# Editing an antibody Fv against a cyanovirin-N domain

The starting design is an antibody Fv modelled against the strands and neighboring loops of a cyanovirin-N domain-containing protein from Mycosphaerellales. All structures and outcomes here are predictions from a model, and none has been checked by experiment.

Target, possibly one domain of the full protein: MAGNFHGSSRNVYLDGRSTLVAECADVNGHHHRTAIDLNDCLTNTNGSLHWARGGNFAASARHIQLFDNGNGLEAELGDGRGGWKHNRINLNERISNDNGRLVML

Starting design: VH: EVQLQQSGAELVRPGASVKLSCTTSGFSFTLEFVHWVKQRPEQGLEWIGRLIVVSKNTKYDPKFQGKATITVDTSSNTAYLHLSSLTSEDTAVYYCDGEFIGDPLDYWGPGTSVTVSS VL: DIVMTQSPSSLTVTTGEKVTMTCKSSQSITDSKDGVNYLTWYQQKPGQSPKLLIYWASTRASGVPDRFTGSGSGTDFTLSISGVQAEDLAVYYCQNTYGREFTFGAGTKLELK

In silico complex, binder last:
């Protein structure tokens, strides 16, 4: 499954800990400033990052940042035992541009 | 058509606080970002800051840090600007500027005049 | 921060004349991927809120007369009004919309003789 939002988006950044902001092209080529809260998209399962609606991953994460020009998200995730595991995820796996709007597939 | 409405003029004393509102009468559109802009008499436009509605995250120009607070009530599609510890330097017209889901353009409110008098 | 410098600070002209005003950014506000210029022009008539005039440097907003033309790229942008009308009396502001903080120029005031 591939959302591929980044291919039609610009000025991709993370606002605060979990808000993905981008300017996404609509079907007519006009760019829309749009945002999606990755807390509504990702979860921490015992120190591992997974796609899940309403997962609220940031509540147990630290050092959250984008990488690869905003194609990816990385963070350290609490494992529930006092440890932290480094995680990376490709946001293009499930984040899509729906006619100028960021959505999760 | 999207139209923004702003609260009425305010005459306040130095040291007081004021809360300004900005709402939409357009029910086809939902606010995605809201900006607030200050304009002192016969002077230019100053960006105060903005709020991202989905997360309620804010960002402010450094000179408004501690002066201005932007909030939103998503149930009424209404944004607010709170200004604290008012001085004569806060006498200005305050505009809201809304960005809406599905629209690449932004829309300005008519402005709210705040007069701080001793 | 990106600083926006407008010139001149004011212009005095008669109706029917062409006017040109400039806006310069302290760094490029052209996106290298698609060439889009993140420069917006506003018109503010006396006693009114600012009105969107031109976005993306050269695209007229709905209802804006053809006499308004925006141009430029990189750091240098121009607003031209061909055949100035009495209702064009206003202050014109440019705004950077590239990046996270949006900055305004100081404005160019258009006055009629």
């Amino acid at each position: 499954m591939a959302g591929n939002f980044h291919g039609s988006s610009r000025n991709v950044y993370l606002d605060g800990r979990s808000t993905l902001v981008a300017e996404c092209a609509d079907v007519n080529g006009h760019h829309h400033r749009t945002a999606i809260d990755l807390n509504d998209c990702l979860t921490n399962t015992n120190g591992s990052l997974h796609w899940a609606r309403g997962g609220n991953f940031a509540a147990s994460a630290r050092h959250i940042q984008l990488f690869d020009n905003g194609n990816g998200l990385e963070a350290e995730l609490g494992d529930g035992r006092g440890g932290w595991k480094h995680n990376r995820i490709n946001l293009n796996e499930r984040i899509s541009n729906d006619n100028g709007r960021l959505v999760m597939l | 058509e999207v139209q923004l409405q702003q609260s009425g003029a305010e005459l306040v004393r130095p040291g007081a606080s004021v809360k300004l509102s900005c709402t939409t009468s357009g029910f086809s559109f939902t606010l995605e970002f809201v900006h607030w802009v200050k304009q002192r008499p016969e002077q230019g436009l100053e960006w105060i800051g903005r709020l991202i509605v989905v997360s309620k995250n804010t960002k402010y120009d450094p000179k408004f840090q501690g002066k201005a607070t932007i909030t939103v009530d998503t149930s009424s599609n209404t944004a607010y600007l709170h200004l604290s510890s008012l001085t004569s330097e806060d006498t200005a017209v305050y505009y809201c500027d809304g960005e809406f889901i599905g629209d690449p353009l932004d829309y300005w409110g008519p402005g709210t005049s705040v007069t701080v008098s001793s | 921060d990106i600083v926006m410098t407008q010139s001149p600070s004011s212009l005095t002209v008669t109706t029917g004349e062409k006017v040109t005003m400039t806006c310069k950014s302290s760094q490029s506000i052209t996106d290298s991927k698609d060439g889009v210029n993140y420069l917006t022009w506003y018109q503010q008539k006396p006693g009114q809120s600012p009105k969107l005039l031109i976005y993306w440097a050269s695209t007229r907003a709905s209802g804006v007369p053809d006499r308004f033309t925006g141009s430029g790229s990189g750091t240098d942008f121009t607003l031209s009004i061909s055949g100035v009308q009495a209702e064009d009396l206003a202050v014109y502001y440019c705004q950077n919309t590239y990046g996270r903080e949006f900055t305004f120029g100081a404005g160019t005031k258009l006055e009629l003789k």

Numbering is sequential along each chain and follows no antibody scheme. Binder residues are marked VH or VL.

In CDR-H1, VH Glu32 and Phe33 meet the target strand running through Arg33, Thr34 and Ala35, while CDR-H2 gathers around target Asp15 and Thr19. Salt bridges join VH Arg50 to target Asp15, VH Glu99 to target Arg33, and VL Asp34 to target Arg10. The light chain also reaches target Asn11, Tyr13, Glu23 and His30. Each candidate is built from, and compared with, the best design so far, called the template.

## Candidate 1: VL Arg100→Thr

VL Arg100→Thr, in CDR-L3, is predicted to be tolerated, with no clear gain. Threonine rests against target Tyr13 as arginine does, suggesting that this contact needs neither length nor charge. The starting design remains the template.

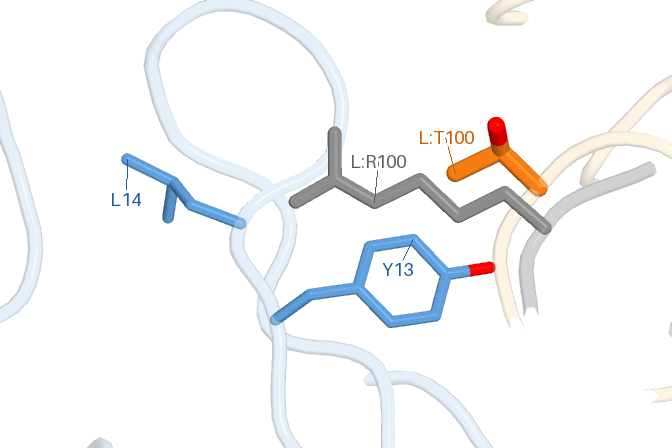
VL Arg100→Thr near target Tyr13 and Leu14, with the old side chain gray, the new one orange and target residues blue. These views use one predicted model apiece and draw its polar contacts as dashes; some don't hold up in repeat predictions, and the text doesn't count them.

## Candidate 2: VL Tyr38→Asn

VL Tyr38→Asn, in CDR-L1, is predicted to stabilize the complex greatly. Tyrosine touches and hydrogen-bonds to target Glu23, whereas asparagine finds no lasting partner. The contacts do not explain the gain, though removing the ring may let the loop settle more comfortably. This candidate becomes the template.

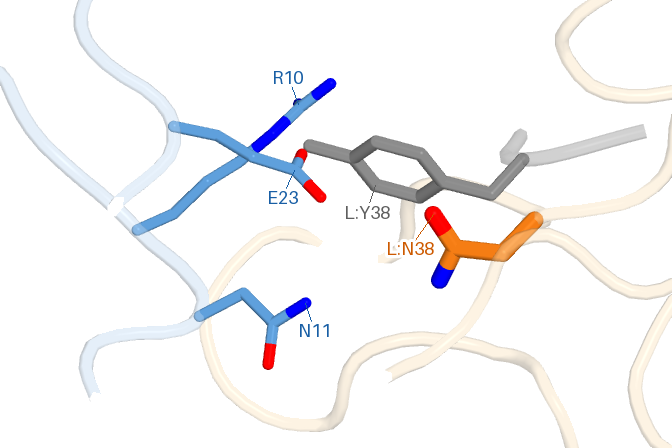
VL Tyr38→Asn near target Arg10, Asn11 and Glu23.

## Candidate 3: VH Val54→Ala

VH Val54→Ala, in CDR-H2, is predicted to be severely damaging. Valine lies against target Ala35 and Ile36, and with alanine the Fv cannot be placed reliably. The missing methyl groups probably supply important packing on this strand, so valine stays.

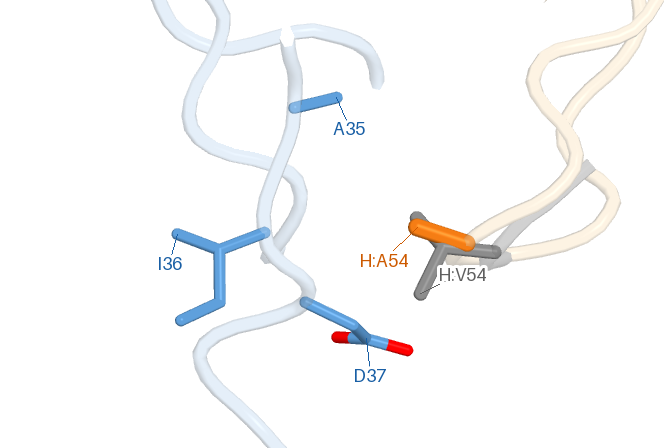
VH Val54→Ala beside target Ala35, Ile36 and Asp37.

## Candidate 4: VH Phe33→Tyr and VL Asp31→Glu

Together, VH Phe33→Tyr and VL Asp31→Glu are expected to reduce affinity sharply. In the template, the phenylalanine nestles among target Val21, Arg33 and Thr34, while the CDR-L1 aspartate only grazes target Asn11. The variant has no dependable binding arrangement. An added hydroxyl may fit poorly at the ring's site, but either edit could be responsible, and neither is kept.

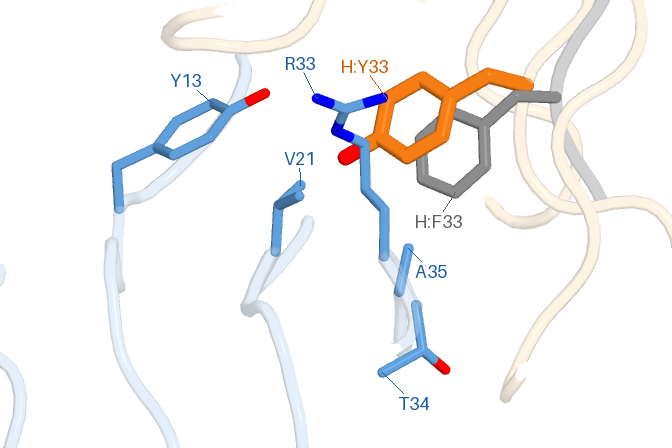
VH Phe33→Tyr, overlaid on the template's pose, near target Val21, Arg33 and Thr34.

## Candidate 5: VH Gly102→His and VL Asp31→Thr

With VH Gly102→His and VL Asp31→Thr, the Fv is predicted to bind more tightly. In CDR-H3, glycine merely brushes target His32, whereas histidine meets target Arg101 and hydrogen-bonds to the backbone of target Asn99. The threonine turns a marginal contact with target Asn11 into packing and a hydrogen bond.

Elsewhere, hydrogen bonds form from VL Asn38 to target Asn11 and from the VH Asp103 backbone to target His32. VL Lys33 reaches target Asn69, while VL Asp34 loses its salt bridge. The credit cannot be divided, and both edits enter the template.

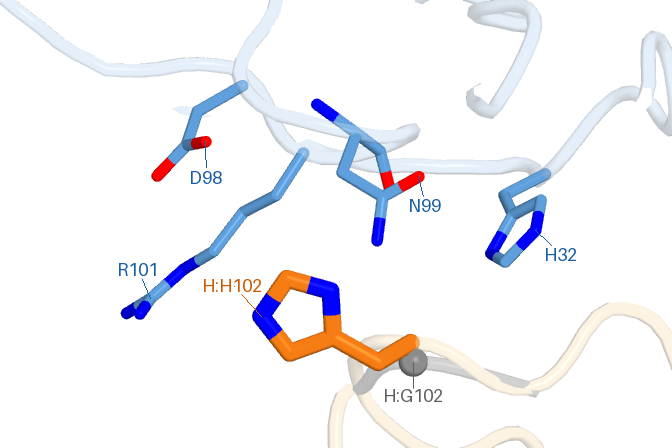
VH Gly102→His near target His32, Asp98, Asn99 and Arg101.

## Candidate 6: VH Phe33→Trp

VH Phe33→Trp is predicted to destabilize the complex strongly. Tryptophan keeps contact with target Val21 and Arg33 but loses Thr34, and new contacts elsewhere do not compensate. The site seems to suit a smaller, plain ring, and phenylalanine stays.

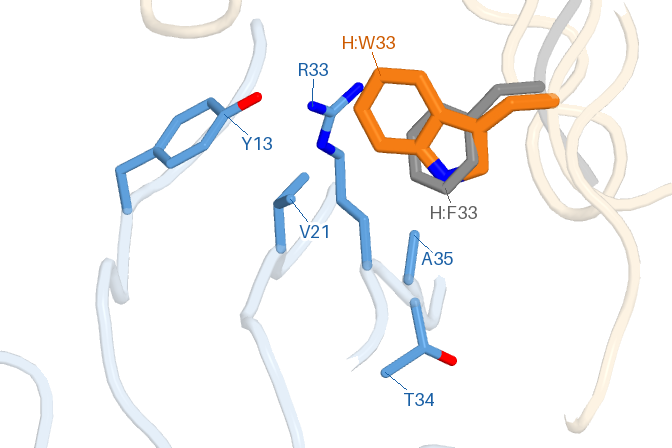
VH Phe33→Trp among target Tyr13, Val21, Arg33 and Thr34.

## Candidate 7: VH Pro104→Phe

VH Pro104→Phe, in CDR-H3, is expected to reduce affinity. Proline sits against target His30 and His32. Phenylalanine shifts to target His31 and His32, and VL Phe102 loses touch with target Arg33. Proline is retained, and its compact, rigid ring may help shape the loop.

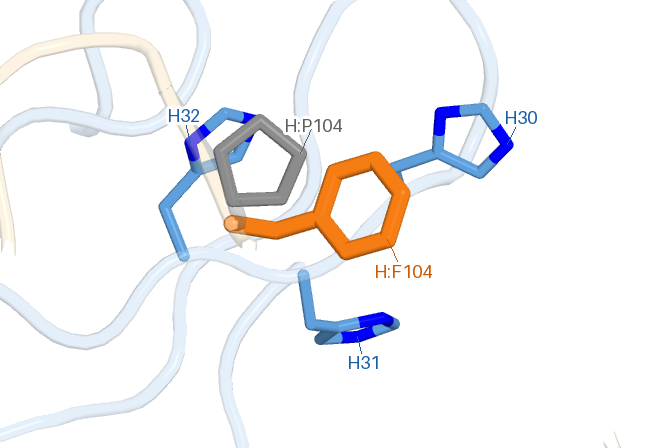
VH Pro104→Phe beside target His30, His31 and His32.

## Candidate 8: VL Gly99→Glu

VL Gly99→Glu, in CDR-L3, is predicted to be advantageous. Neither residue holds a consistent target contact, so the benefit is probably indirect, perhaps through a less flexible loop. VL Trp56 gains a hydrogen bond to target Glu23 and contact with His31, and VL Val36 takes over from VL Thr31 in packing against target Asn11. The edit joins the template.

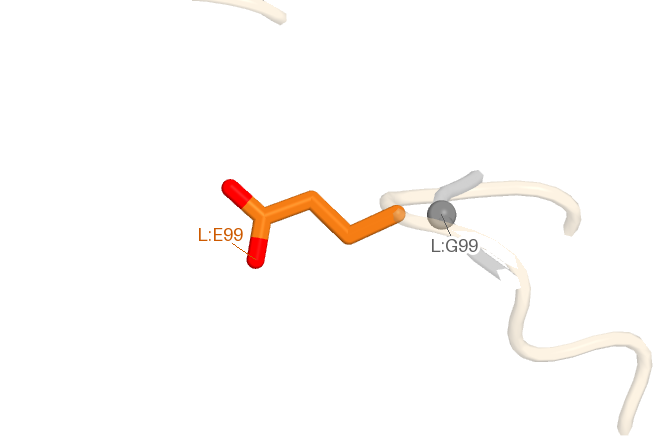
VL Gly99→Glu, with no target residue close enough to draw.

## Candidate 9: VL Arg100→Leu

VL Arg100→Leu is expected to leave affinity about the same. Arginine now touches target Tyr13 and hydrogen-bonds to the Leu14 backbone, while leucine leans on target Arg33 instead. Other contacts shift too, including a new salt bridge from VH Lys59 to target Asp15. Gains and losses appear to balance, and the template is unchanged.

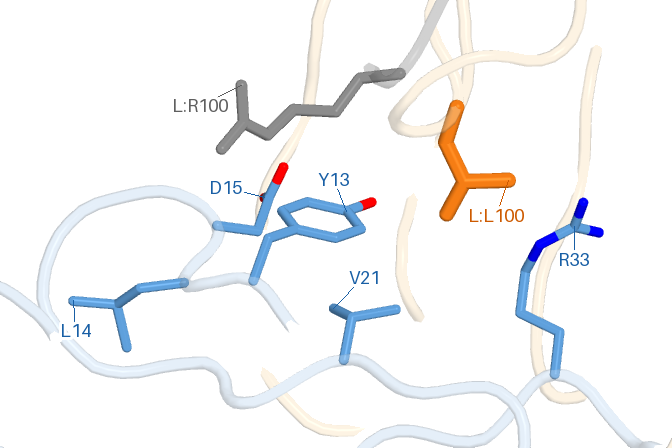
VL Arg100→Leu near target Tyr13, Leu14 and Arg33.

## Candidate 10: VH Val54→Ile

The Fv carrying VH Val54→Ile is predicted to bind more weakly. Valine spans target Ala35, Ile36 and Asp37 in this template, but the larger isoleucine reaches only Ala35. Taken with the alanine result, this suggests a narrow size preference. Valine stays.

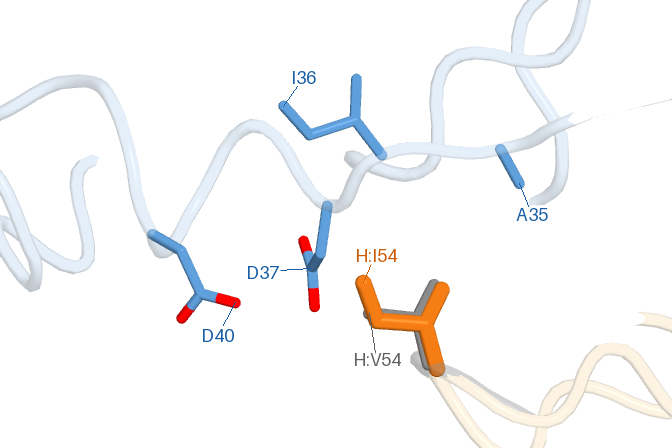
VH Val54→Ile near target Ala35, Ile36, Asp37 and Asp40.

## Candidate 11: VL Asp34→Gln

VL Asp34→Gln, in CDR-L1, is predicted to be highly damaging and is not kept. Both residues lie against target Arg10 and hydrogen-bond to the Asn11 backbone, though neighboring VL Lys33 loses target Asn69. These contacts hardly explain so large a drop. Negative charge near target Arg10 may matter even without a direct salt bridge.

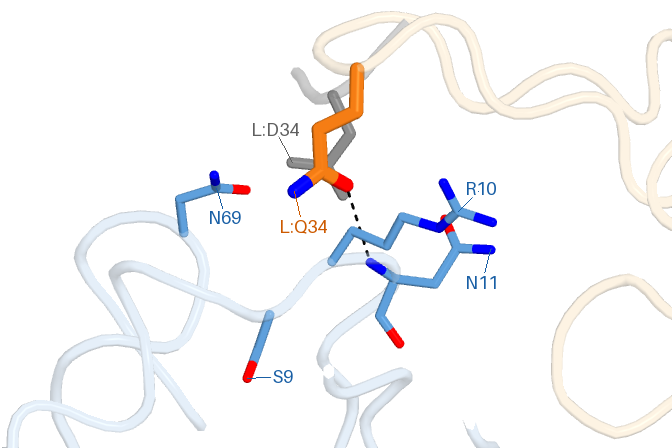
VL Asp34→Gln near target Arg10, Asn11 and Asn69.

## Candidate 12: VH Ile101→Thr and VL Val36→Ile

Combining VH Ile101→Thr in CDR-H3 with VL Val36→Ile in CDR-L1 is predicted to destabilize the complex. The VH position still meets target Arg101, and the VL position still meets target Arg10 and Asn11. VH His102 slips off target Arg101, while VL Glu99 gains target Tyr13. Reduced nonpolar cover of target Arg101 or crowding in CDR-L1 could contribute, but the effects cannot be separated. Both edits are dropped.

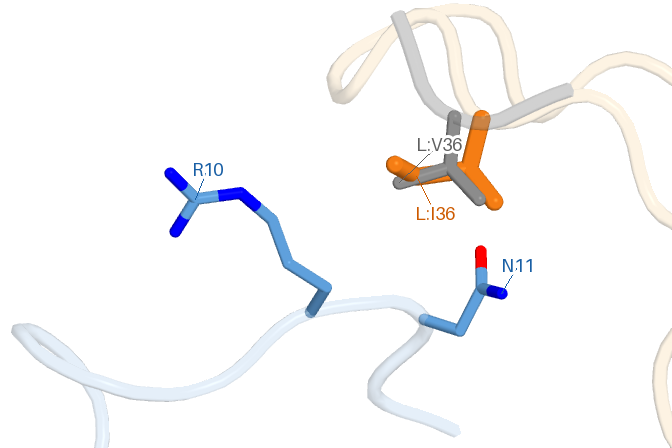
VL Val36→Ile beside target Arg10 and Asn11.

## Candidate 13: VL Val36→Leu and VL Thr97→Glu

VL Val36→Leu with VL Thr97→Glu is expected to reduce affinity greatly. Leucine keeps target Arg10 but loses Asn11. In CDR-L3, glutamate forms a salt bridge with target Arg33, which threonine scarcely reaches. Meanwhile, VL Trp56 loses target Arg10 and VL Arg100 loses its bond to target Leu14. The new salt bridge apparently cannot offset the disruption, whichever edit causes it, and the template stands.

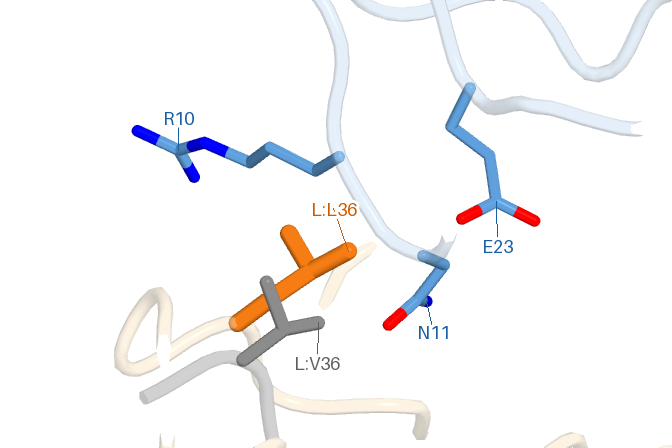
VL Val36→Leu near target Arg10, Asn11 and Glu23.

## Candidate 14: VH His102→Gly and VL Arg100→Thr

The pair VH His102→Gly and VL Arg100→Thr is predicted to be tolerated, without improving on the template, which stays. Glycine gives up histidine's contact with target Arg101 and its hydrogen bond, now to the target Asp98 backbone. Threonine keeps target Tyr13 but loses Leu14. Added packing by VH Phe33, Ser55 and Glu99 may compensate. The histidine thus seems dispensable in this setting.

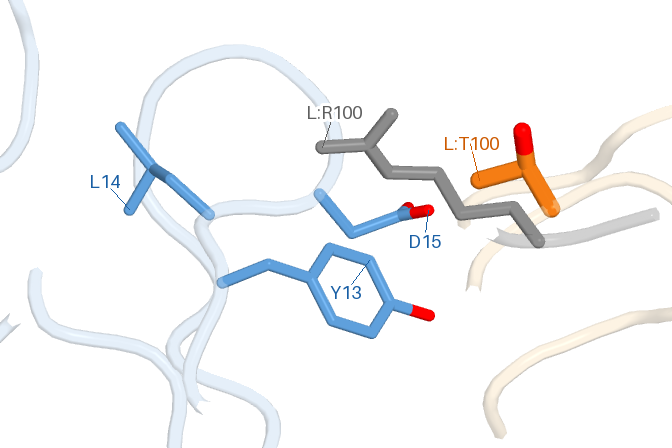
VL Arg100→Thr near target Tyr13, Leu14 and Asp15.

## Candidate 15: VL Asp34→Asn

With VL Asp34→Asn, the Fv is predicted to bind far more weakly. Asparagine has nearly the shape of aspartate, yet the hold on target Arg10 and Asn11 fades to a glancing touch. Both neutral amides fare badly here, which strengthens the inference that charge matters. Aspartate stays.

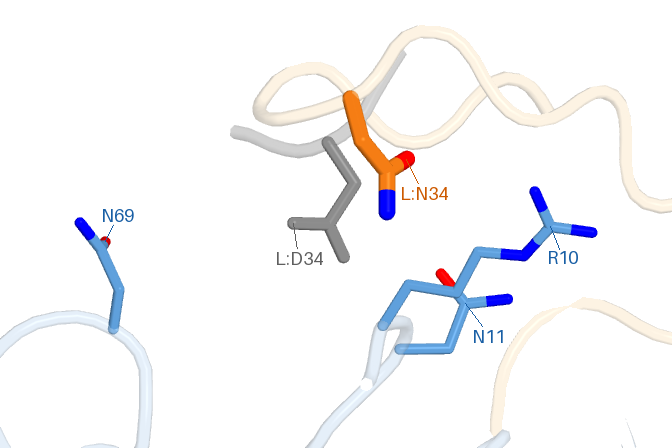
VL Asp34→Asn near target Arg10, Asn11 and Asn69.

## Candidate 16: VL Tyr55→Lys

The framework edit VL Tyr55→Lys is predicted to be neutral and is not adopted. Tyrosine only skims target His30 and His31, and lysine makes no persistent contact, so little seems to depend on this edge position.

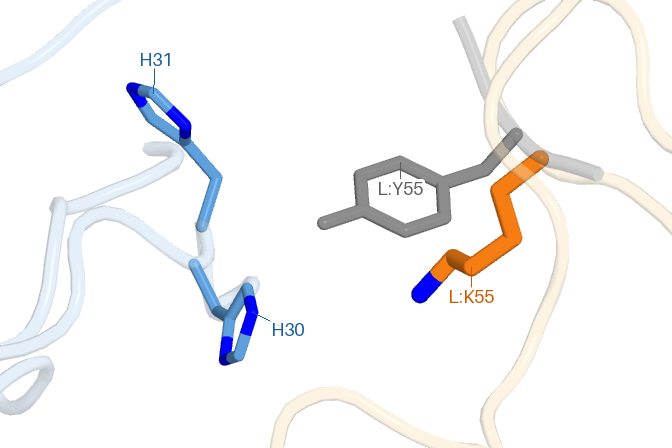
VL Tyr55→Lys near target His30 and His31.

## Candidate 17: VH Glu32→Ser and VH Asn57→Thr

VH Glu32→Ser and VH Asn57→Thr together are predicted to destabilize the complex severely. Serine loses glutamate's hydrogen bonds to target Thr34 and the Ala35 backbone, probably for lack of reach. In CDR-H2, threonine still bonds to target Asp15 but loses asparagine's bonds to that residue's backbone and to target Thr19. Either loss could dominate, and neither edit is kept.

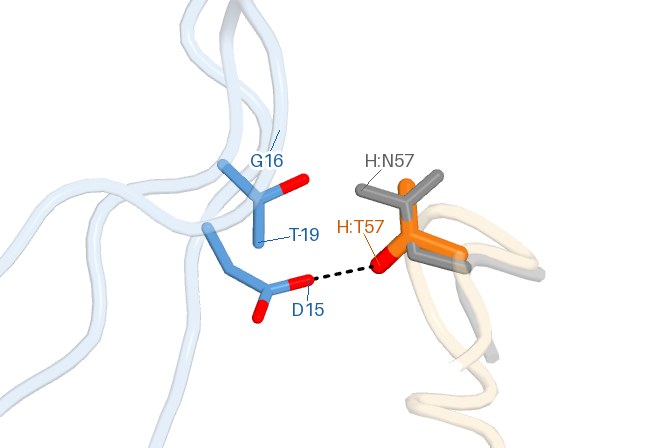
VH Asn57→Thr near target Asp15, Gly16 and Thr19.

## The final design

Candidate 8 is the best overall and is predicted to bind far more tightly than the starting design. It carries VH Gly102→His, VL Asp31→Thr, VL Tyr38→Asn and VL Gly99→Glu.

Final design: VH: EVQLQQSGAELVRPGASVKLSCTTSGFSFTLEFVHWVKQRPEQGLEWIGRLIVVSKNTKYDPKFQGKATITVDTSSNTAYLHLSSLTSEDTAVYYCDGEFIHDPLDYWGPGTSVTVSS VL: DIVMTQSPSSLTVTTGEKVTMTCKSSQSITTSKDGVNNLTWYQQKPGQSPKLLIYWASTRASGVPDRFTGSGSGTDFTLSISGVQAEDLAVYYCQNTYEREFTFGAGTKLELK

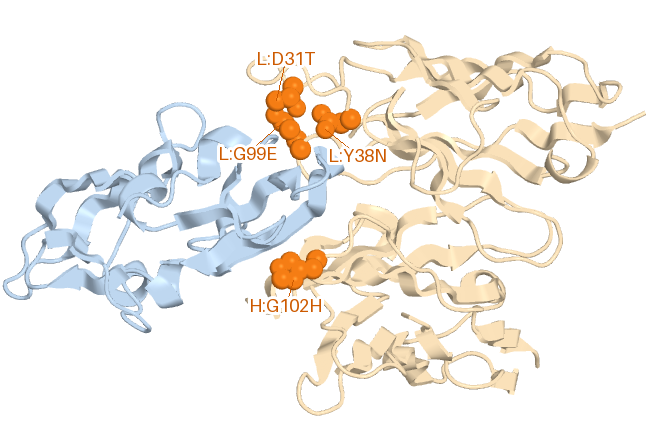
The final complex, with the target pale blue, the binder pale orange and side chains that differ from the start as orange spheres.

## What this target wants from a binder

On the target's strands, the predictions favor closely fitted nonpolar side chains: VH Phe33 against target Val21, Arg33 and Thr34, VH Val54 along target Ala35 to Asp37, and VH Pro104 against target His30 and His32. They also favor keeping the hydrogen-bonding VH Glu32 and Asn57, although these are tested only together. The salt bridges from VH Arg50 and Glu99 persist but are untested.

At the target's Arg10 and Asn11 loop, the predictions favor a negative charge at VL 34 and a small polar asparagine over tyrosine at VL 38. VL Thr31 and Val36 also line this loop, with support only from paired edits. VL Glu99 appears to help indirectly, while VL 55, VL 100 and probably VH 102 allow some variation.

The predictions argue against enlarging VH Phe33 or Pro104, resizing VH Val54, and neutralizing VL Asp34. On this surface, modelled fit and well-placed charge seem to matter more than simply adding contacts.